# An antibody Fv against GABARAP

The target is human gamma-aminobutyric acid receptor-associated protein (GABARAP), a ubiquitin-like protein involved in autophagy. The site spans an exposed strand and neighbouring helices, with two hydrophobic pockets bordered by charged side chains.

Target sequence: MKFVYKEEHPFEKRRSEGEKIRKKYPDRVPVIVEKAPKARIGDLDKKKYLVPSDLTVGQFYFLIRKRIHLRAEDALFFFVNNVIPPTSATMGQLYQEHHEEDFFLYIAYSDESVYG

Starting Fv: VH: QVQLVESGGGVVRPGRSLRLSCAASGFTLSDDSMNWVRQAPGKGLEWVAYIERDGDEKYYRDSVKGRFTISRDDSKNTLYLQMNSLRTEDTAVYYCARVEGSKDFDSLVLRGMDVWGLGTTVTVSS VL: DIVMTQSPLSLSVTPGEPASISCRSSQSLLSSDGINYLDWYLQKPGHSPQLLIYLSSFRYSGVPDRFSGSGSGTEYTLKISRVEAEDVGVYYCMQTLEWPLTFGQGTKLEIK

Co-folded model of the target and the binder:
Amino acid sequence: MKFVYKEEHPFEKRRSEGEKIRKKYPDRVPVIVEKAPKARIGDLDKKKYLVPSDLTVGQFYFLIRKRIHLRAEDALFFFVNNVIPPTSATMGQLYQEHHEEDFFLYIAYSDESVYG
Amino acid sequence: QVQLVESGGGVVRPGRSLRLSCAASGFTLSDDSMNWVRQAPGKGLEWVAYIERDGDEKYYRDSVKGRFTISRDDSKNTLYLQMNSLRTEDTAVYYCARVEGSKDFDSLVLRGMDVWGLGTTVTVSS
Amino acid sequence: DIVMTQSPLSLSVTPGEPASISCRSSQSLLSSDGINYLDWYLQKPGHSPQLLIYLSSFRYSGVPDRFSGSGSGTEYTLKISRVEAEDVGVYYCMQTLEWPLTFGQGTKLEIK
Repeated sequence: MKFVYKEEHPFEKRRSEGEKIRKKYPDRVPVIVEKAPKARIGDLDKKKYLVPSDLTVGQFYFLIRKRIHLRAEDALFFFVNNVIPPTSATMGQLYQEHHEEDFFLYIAYSDESVYG
Repeated sequence: QVQLVESGGGVVRPGRSLRLSCAASGFTLSDDSMNWVRQAPGKGLEWVAYIERDGDEKYYRDSVKGRFTISRDDSKNTLYLQMNSLRTEDTAVYYCARVEGSKDFDSLVLRGMDVWGLGTTVTVSS
Repeated sequence: DIVMTQSPLSLSVTPGEPASISCRSSQSLLSSDGINYLDWYLQKPGHSPQLLIYLSSFRYSGVPDRFSGSGSGTEYTLKISRVEAEDVGVYYCMQTLEWPLTFGQGTKLEIK
């Protein structure tokens, strides 16, 4: 999956920031959230999020919907490594399984159930 | 060391004014939302006022609306509570308390009040 | 205003034994996002309050894992699996769903 954040920020800077954030906030996880390249959906104002480890993916889903200003009927899907994560998992579990070597978790969002 | 220290408390007669200060050290106040919480002698905690990190939104308990004003001066890393028209029921220890934001990161949900000051005592008596 | 009611108001516990404190709200604190907007604080004798649990069950950094929060809707519980002498003080719940923010009346924990 392609993320603009990785193109704009060198790996060593991302890794340094991610490592510092994990040390400073051990009960939270740093997440990069970006719109999928061809998605027809609203933008987020910010890409970087620091969320509680105990937050569920389902709770995170509703919080992001509010930030995009989606209506109840609008579709929203998350992708982590090209797969839709289960809503019952915690963000901490998702982070442990899928964080990258820079200590960030990367999530793409789309209005379609297929990343693209 | 992250710390909040209140000052400006004292003994005053009803109808008078006081200004409380809350000085932050070890962190940048501008990233955080702030509260004032008070505790009357022998009583529980009571929320008083809230100011968002950008200072645009402020909220007050009904009993202090129009009399108290919360404000912040981020250049001095200081939170204020201006208390006008004081009443005997305003007698309490006043705490400032931080809700931590994060620079450059959106928290989506805020943690509770994670850093509290030492408290400053306000006594309103005739 | 949302009224928060704690029980018991006072609790005396033998060291090493569990403790449980209840908090009830006059209306649901569960929001459409699936989050319960309730925090727990401890005020040790002679000290300022300190955060233990936020959003019903999220343990704040540095809080021992013997503290846990649970509950949903209108009923919430703080549990201490094994009480230690340093846990003495007054415990408060506070709702963060609506303005004004409101505390429970407090629960005093003492050691037998």

Every structure and change in binding described here is computed, not measured. Numbering is sequential along each chain. Antibody residues are marked VH or VL; all others belong to the target.

## CDR-H3 and the VL rim

Round 1 changes VH Asp106 to Glu and VH Arg111 to Glu. The aspartate pairs its backbone with Lys48 and Leu50, touches Tyr49 and forms a salt bridge with Arg67. The arginine bridges to Asp27 but lies against Arg28. What happens to binding?

Result: Predicted binding is enhanced, and this becomes the reference, the design on which further mutations are made. VH Glu106 keeps the old contacts and adds Lys46, while VH Glu111 bridges to Arg28. Replacing repulsion with attraction probably helps, though this round cannot separate the mutations.

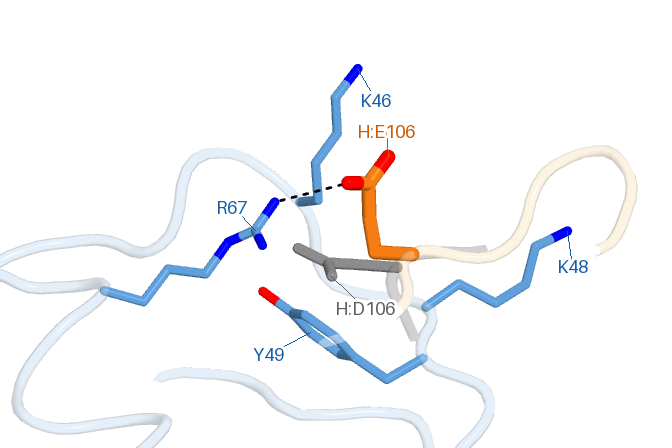
VH Asp106 to Glu, old side chain gray and new orange, with target Lys46, Lys48, Tyr49 and Arg67 in blue. Only one of the repeated predictions is pictured each time, with dashes for its possible hydrogen bonds; a bond that most other predictions lack is treated as absent in the text.

Round 2 changes VL Ser56 to Asn, at a CDR-L2 position without lasting target contact. Does the Fv hold on more tightly?

Result: Seemingly yes; a slight predicted gain makes this the reference. The asparagine also stays clear of the target. VH Leu108 now reaches Ile64, but no direct contact explains the gain.

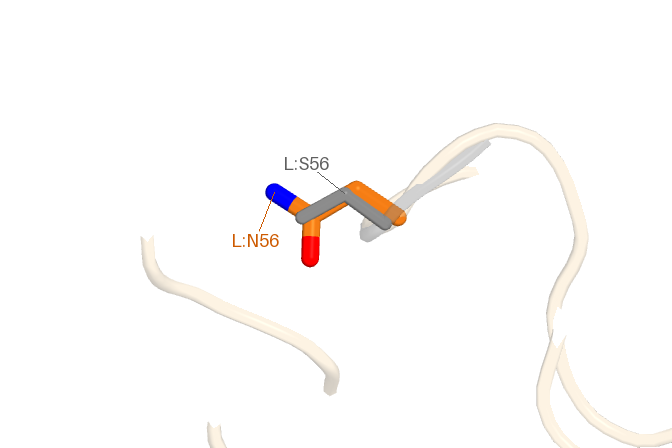
VL Ser56 to Asn, with no target residue near enough to draw.

Round 3 changes VL Ser32, which grazes Phe62 and Lys66 from CDR-L1, to Phe. True or false: this strengthens binding?

Result: False; computed binding is essentially unchanged, and the reference stands. The ring only brushes Phe62, apparently burying too little surface to matter.

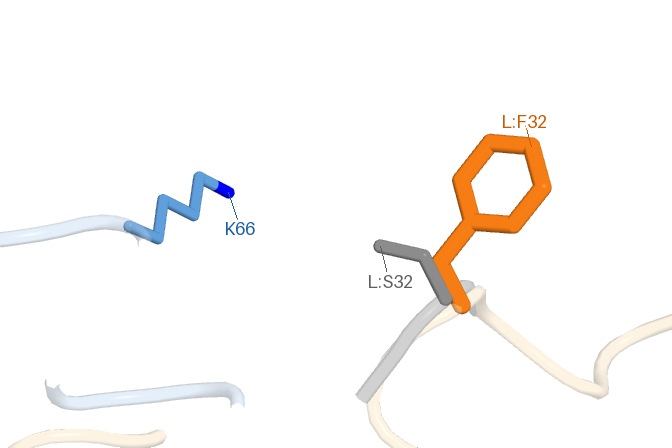
VL Ser32 to Phe beside target Lys66.

Round 4 returns VH Glu106 to Asp. The glutamate lies along the Lys48 to Leu50 strand, touching Lys46 and bridging to Arg67. What is the consequence for binding?

Result: Predicted binding is about the same, so glutamate stays. Aspartate makes the same contacts, suggesting that either acid serves and that VH Glu111 accounts for the gain in round 1.

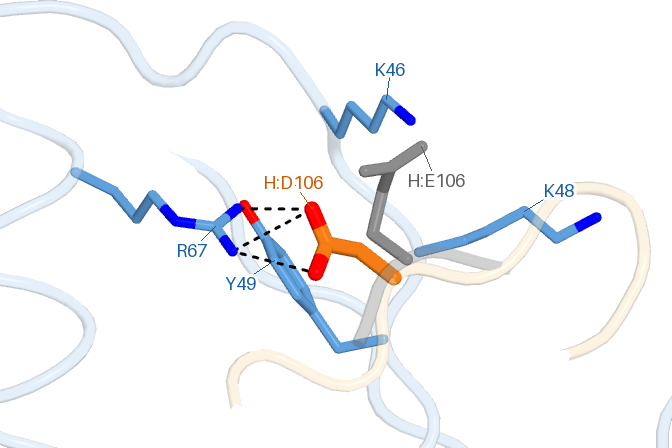
VH Glu106 to Asp among target Lys46, Lys48, Tyr49 and Arg67.

## The Tyr25 edge and the pockets

Round 5 changes VH Asp56 to Ser, VH Ser102 to Asp and VL Ser32 to Asp. The first has no persistent contact, the second rests on Tyr25, and the third skims Phe62 and Lys66. Is the grip tighter?

Result: Seemingly yes; modelled binding improves, and all three mutations enter the reference. VH Asp102 hydrogen-bonds to Tyr25, VL Asp32 bridges to Lys66, and VH Ser56 remains out of contact. Elsewhere, VH Asp31 pairs with Lys24. Acids plausibly suit these lysine-bearing edges, but no single mutation can be credited.

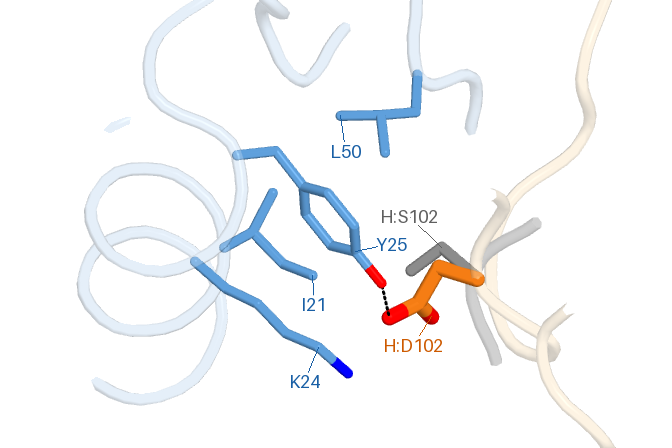
VH Ser102 to Asp near target Ile21, Lys24, Tyr25 and Leu50.

Round 6 changes VH Asp102, bonded to Tyr25, to Ser, and VH Val109, lying against Pro52 and Leu63, to Pro. True or false: binding strengthens?

Result: False; predicted binding is far weaker, and neither is kept. Proline retains valine's contacts and adds Leu55, but serine lets go of Tyr25. The bridges from VH Asp31 to Lys24 and VH Glu100 to Arg28 also vanish. The lost hydrogen bond, a loop reshaped by proline, or both may be responsible.

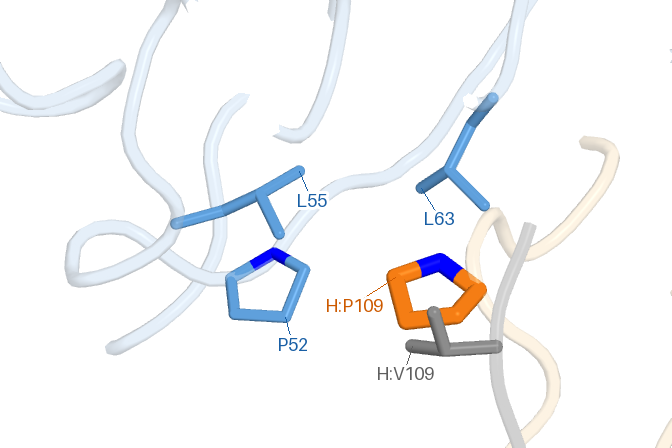
VH Val109 to Pro beside target Pro52, Leu55 and Leu63.

Round 7 changes VH Glu100 to Tyr, VH Phe105 to Leu and VH Leu108 to Glu. The glutamate touches Tyr25 and bridges to Arg28. The phenylalanine fills a pocket whose lining includes Ile21, Pro30, Leu50 and Phe104, and the leucine sits among Tyr49, Phe60, Leu63, Ile64 and Arg67. How does binding respond?

Result: Predicted binding is greatly reduced, and the reference holds. The Fv cannot be placed reliably, so its new contacts are unknown. Burying a charge in a hydrophobic pocket is a likely cost, alongside losing a ring and a salt bridge.

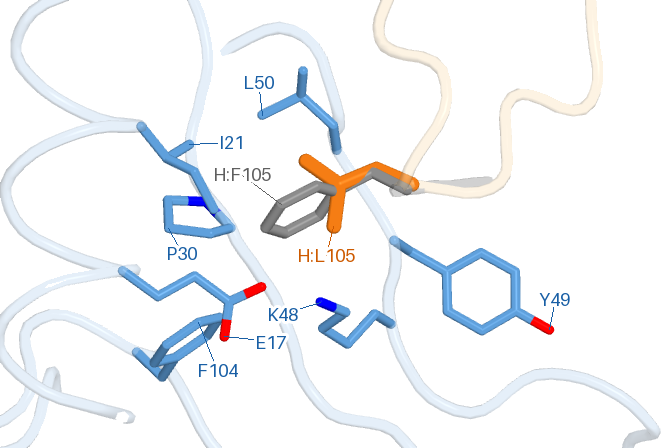
VH Phe105 to Leu, with target residues including Ile21, Pro30, Leu50 and Phe104.

## The Pro52 patch and its neighbours

Round 8 changes VL Asp33 to Asn, VL Phe58 to Met and VL Leu101 to Phe. The aspartate touches Leu63 and bridges to Lys66, the phenylalanine covers Pro52, Asp54 and Leu55, and the leucine has no regular target partner. Does this variant hold more firmly?

Result: Seemingly not; its modelled grip stays similar, and it is set aside. Methionine covers the same patch, and VL Phe101 stays off the target. VL Asn33 loses the bridge, perhaps tolerably because VL Asp32 still pairs with Lys66.

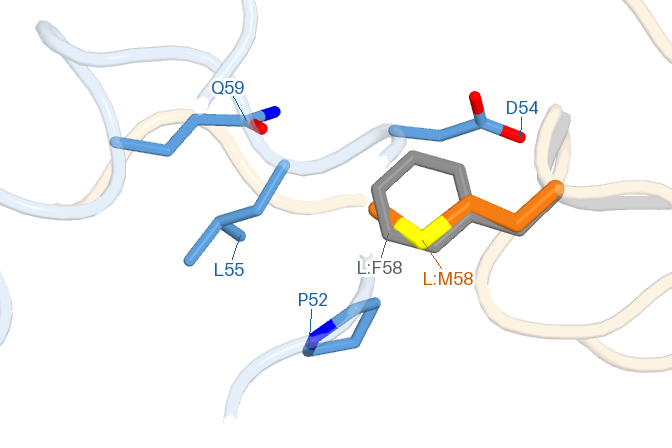
VL Phe58 to Met near target Pro52, Asp54, Leu55 and Gln59.

Round 9 changes VH Phe105 to Asp and VH Leu108 to Ala, replacing the occupants of the Ile21 and Phe60 pockets. True or false: the pair improves binding?

Result: False; computed binding gets much weaker, and the reference remains. No trustworthy arrangement of the complex emerges. Aspartate presumably resists burial, while alanine is too small to fill the space leucine leaves.

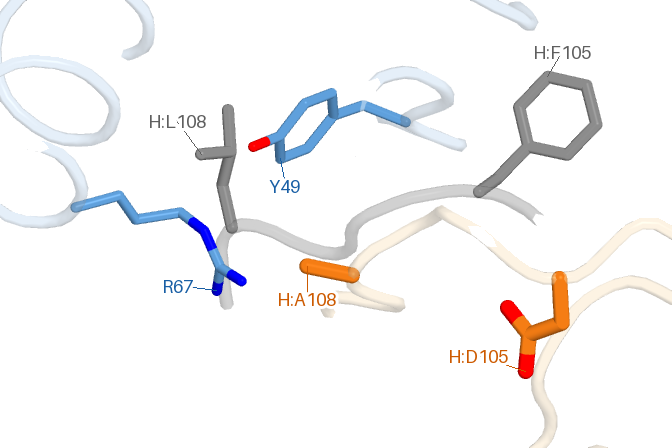
VH Leu108 to Ala and VH Phe105 to Asp, the old binder overlaid on the new pose, with target Tyr49 and Arg67.

Round 10 changes VL Tyr54, a framework residue in glancing contact with Asp27 and Pro52, to Trp. Does the hold tighten?

Result: Seemingly not; the predicted hold is similar, so tyrosine stays. Tryptophan settles against Pro52, but VH Val109 loses that contact and VL Asp32 loses its bridge to Lys66. The gain and losses may cancel.

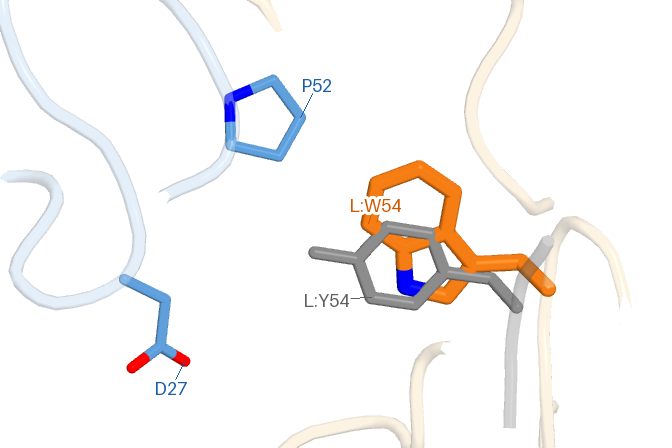
VL Tyr54 to Trp beside target Asp27 and Pro52.

Round 11 changes VH Glu111 to Gln, VL Asp33 to Asn and VL Phe58 to Met. The acids bridge to Arg28 and Lys66 respectively, and the ring covers the Pro52 patch. What is the net effect?

Result: Predicted binding is reduced, and none is kept. Methionine preserves the ring's contacts, VL Asn33 touches Phe62 and Leu63, and VH Gln111 hydrogen-bonds to Arg28. Neutral amides cannot form salt bridges, so lost charge attraction is the likely cause.

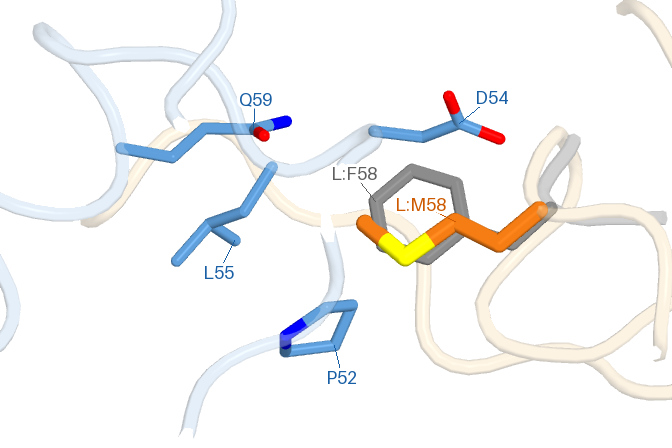
VL Phe58 to Met with target Pro52, Asp54, Leu55 and Gln59.

## Along CDR-H3 and its flanks

Round 12 changes VH Phe105 to Trp, where the phenyl ring meets Glu17, Ile21, Pro30, Phe104 and the strand. True or false: this strengthens binding?

Result: False; modelled binding is essentially unchanged, and phenylalanine remains. Tryptophan keeps those contacts, reaches Ile32 and hydrogen-bonds to Glu17. The pocket seems to accept a larger ring, with any benefit perhaps offset as VH Ser107 and VH Leu108 lose contact with Arg67.

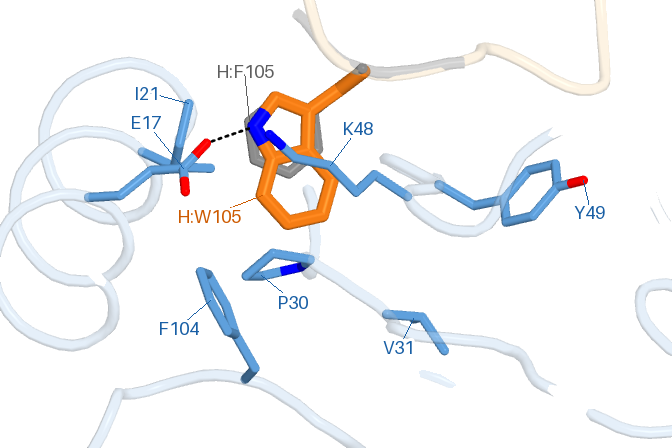
VH Phe105 to Trp, with target residues including Glu17, Ile21, Pro30 and Phe104.

Round 13 changes only VH Glu111, salt-bridged to Arg28, to Gln. What follows for binding?

Result: Computed binding is reduced, so the reference keeps glutamate. Glutamine is similar in size and still touches and hydrogen-bonds to Arg28, which points to the charge as what matters. Given the neutral outcome of round 8, this probably explains round 11 too.

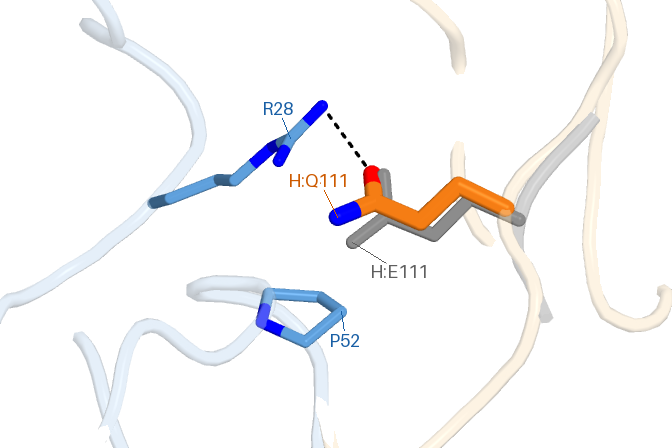
VH Glu111 to Gln near target Arg28 and Pro52.

Round 14 changes VH Glu106 to Asp, VH Leu108 to Ile and VL Asp32 to Ser. The acids pair with Arg67 and Lys66 respectively, and the leucine occupies the Phe60 pocket. Does the variant grip more tightly?

Result: Seemingly not; its predicted grip loosens, and it is dropped. VH Asp106 preserves the contacts, VH Ile108 trades Ile64 for Val51, and VL Ser32 gives up the bridge. Since the first mutation is neutral alone, the cost probably lies in isoleucine's different branching, the lost VL charge, or both.

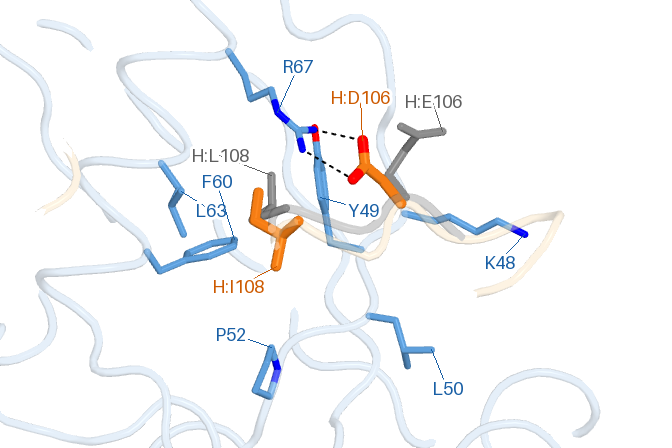
VH Leu108 to Ile and VH Glu106 to Asp, with target residues including Tyr49, Phe60, Leu63 and Arg67.

Round 15 changes VH Glu106, on the strand and paired with Arg67, to Asp, and VL Phe58, over Pro52, Asp54 and Leu55, to Ile. True or false: binding improves?

Result: False; predicted binding hardly moves, and the reference stands. Aspartate loses Lys46 but keeps the backbone bonds and bridge, while isoleucine loses Leu55. Both lost contacts appear dispensable.

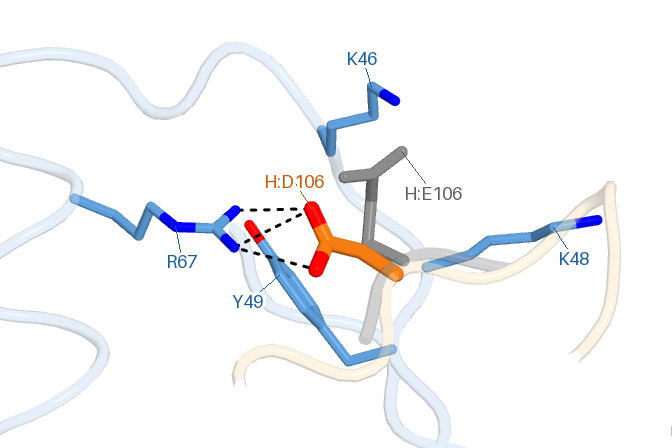
VH Glu106 to Asp near target Lys46, Lys48, Tyr49 and Arg67.

Round 16 changes VH Gly101 to Trp, VL Asp32 to Leu and VL Phe58 to Ala. The glycine's backbone hydrogen-bonds to Tyr25, the aspartate bridges to Lys66, and the ring covers the Pro52 patch. How does binding fare?

Result: Predicted binding is sharply reduced, and none is kept. Tryptophan only skims Tyr25, leucine rests on Phe62, and alanine scarcely reaches Asp54. VH Glu100 loses its bridge to Arg28, and VH Asp102 its bond to Tyr25. Loop crowding, lost charge and lost packing may all contribute.

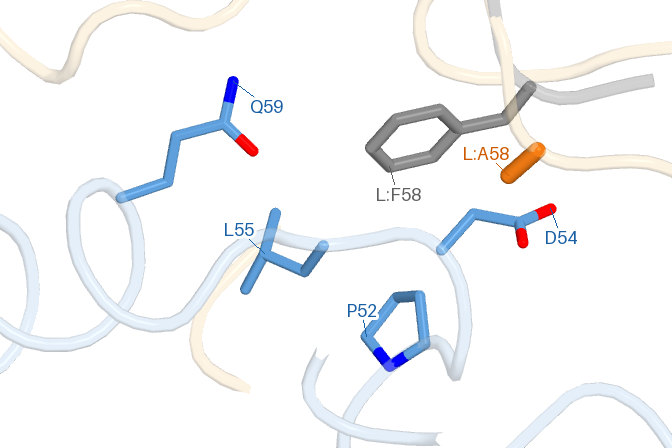
VL Phe58 to Ala near target Pro52, Asp54, Leu55 and Gln59.

## The whole interface

The best design is the reference from round 5, predicted to bind far better than the start, with a confidently modelled interface. It carries VH Ser56, VH Asp102, VH Glu106, VH Glu111, VL Asp32 and VL Asn56.

Final Fv: VH: QVQLVESGGGVVRPGRSLRLSCAASGFTLSDDSMNWVRQAPGKGLEWVAYIERDGSEKYYRDSVKGRFTISRDDSKNTLYLQMNSLRTEDTAVYYCARVEGDKDFESLVLEGMDVWGLGTTVTVSS VL: DIVMTQSPLSLSVTPGEPASISCRSSQSLLSDDGINYLDWYLQKPGHSPQLLIYLNSFRYSGVPDRFSGSGSGTEYTLKISRVEAEDVGVYYCMQTLEWPLTFGQGTKLEIK

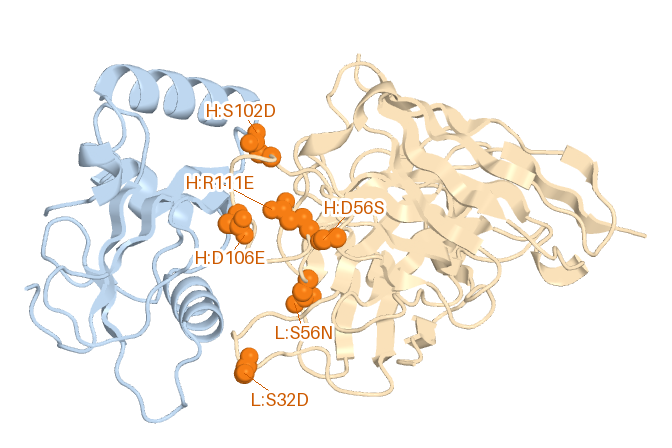
The final complex, target pale blue and Fv pale orange, with side chains that differ from the start as orange spheres.

The predictions favor a CDR-H3 that fills both pockets, with Phe or Trp at VH 105 and Leu at VH 108. Between them, either acid at VH 106 pairs with the strand and Arg67. Around this core they favor negative charge, most clearly VH Glu111 facing Arg28. VH Glu100, VH Asp102 and VL Asp32 have support only from combined mutations. At VL 58, Phe, Met and Ile all appear adequate.

They argue against neutralizing VH Glu111 and, from combined mutations, against charged or tiny residues in the pockets, bulk at VH 101, proline at VH 109 and alanine at VL 58. Larger rings at VL 32 or VL 54 bring no predicted gain.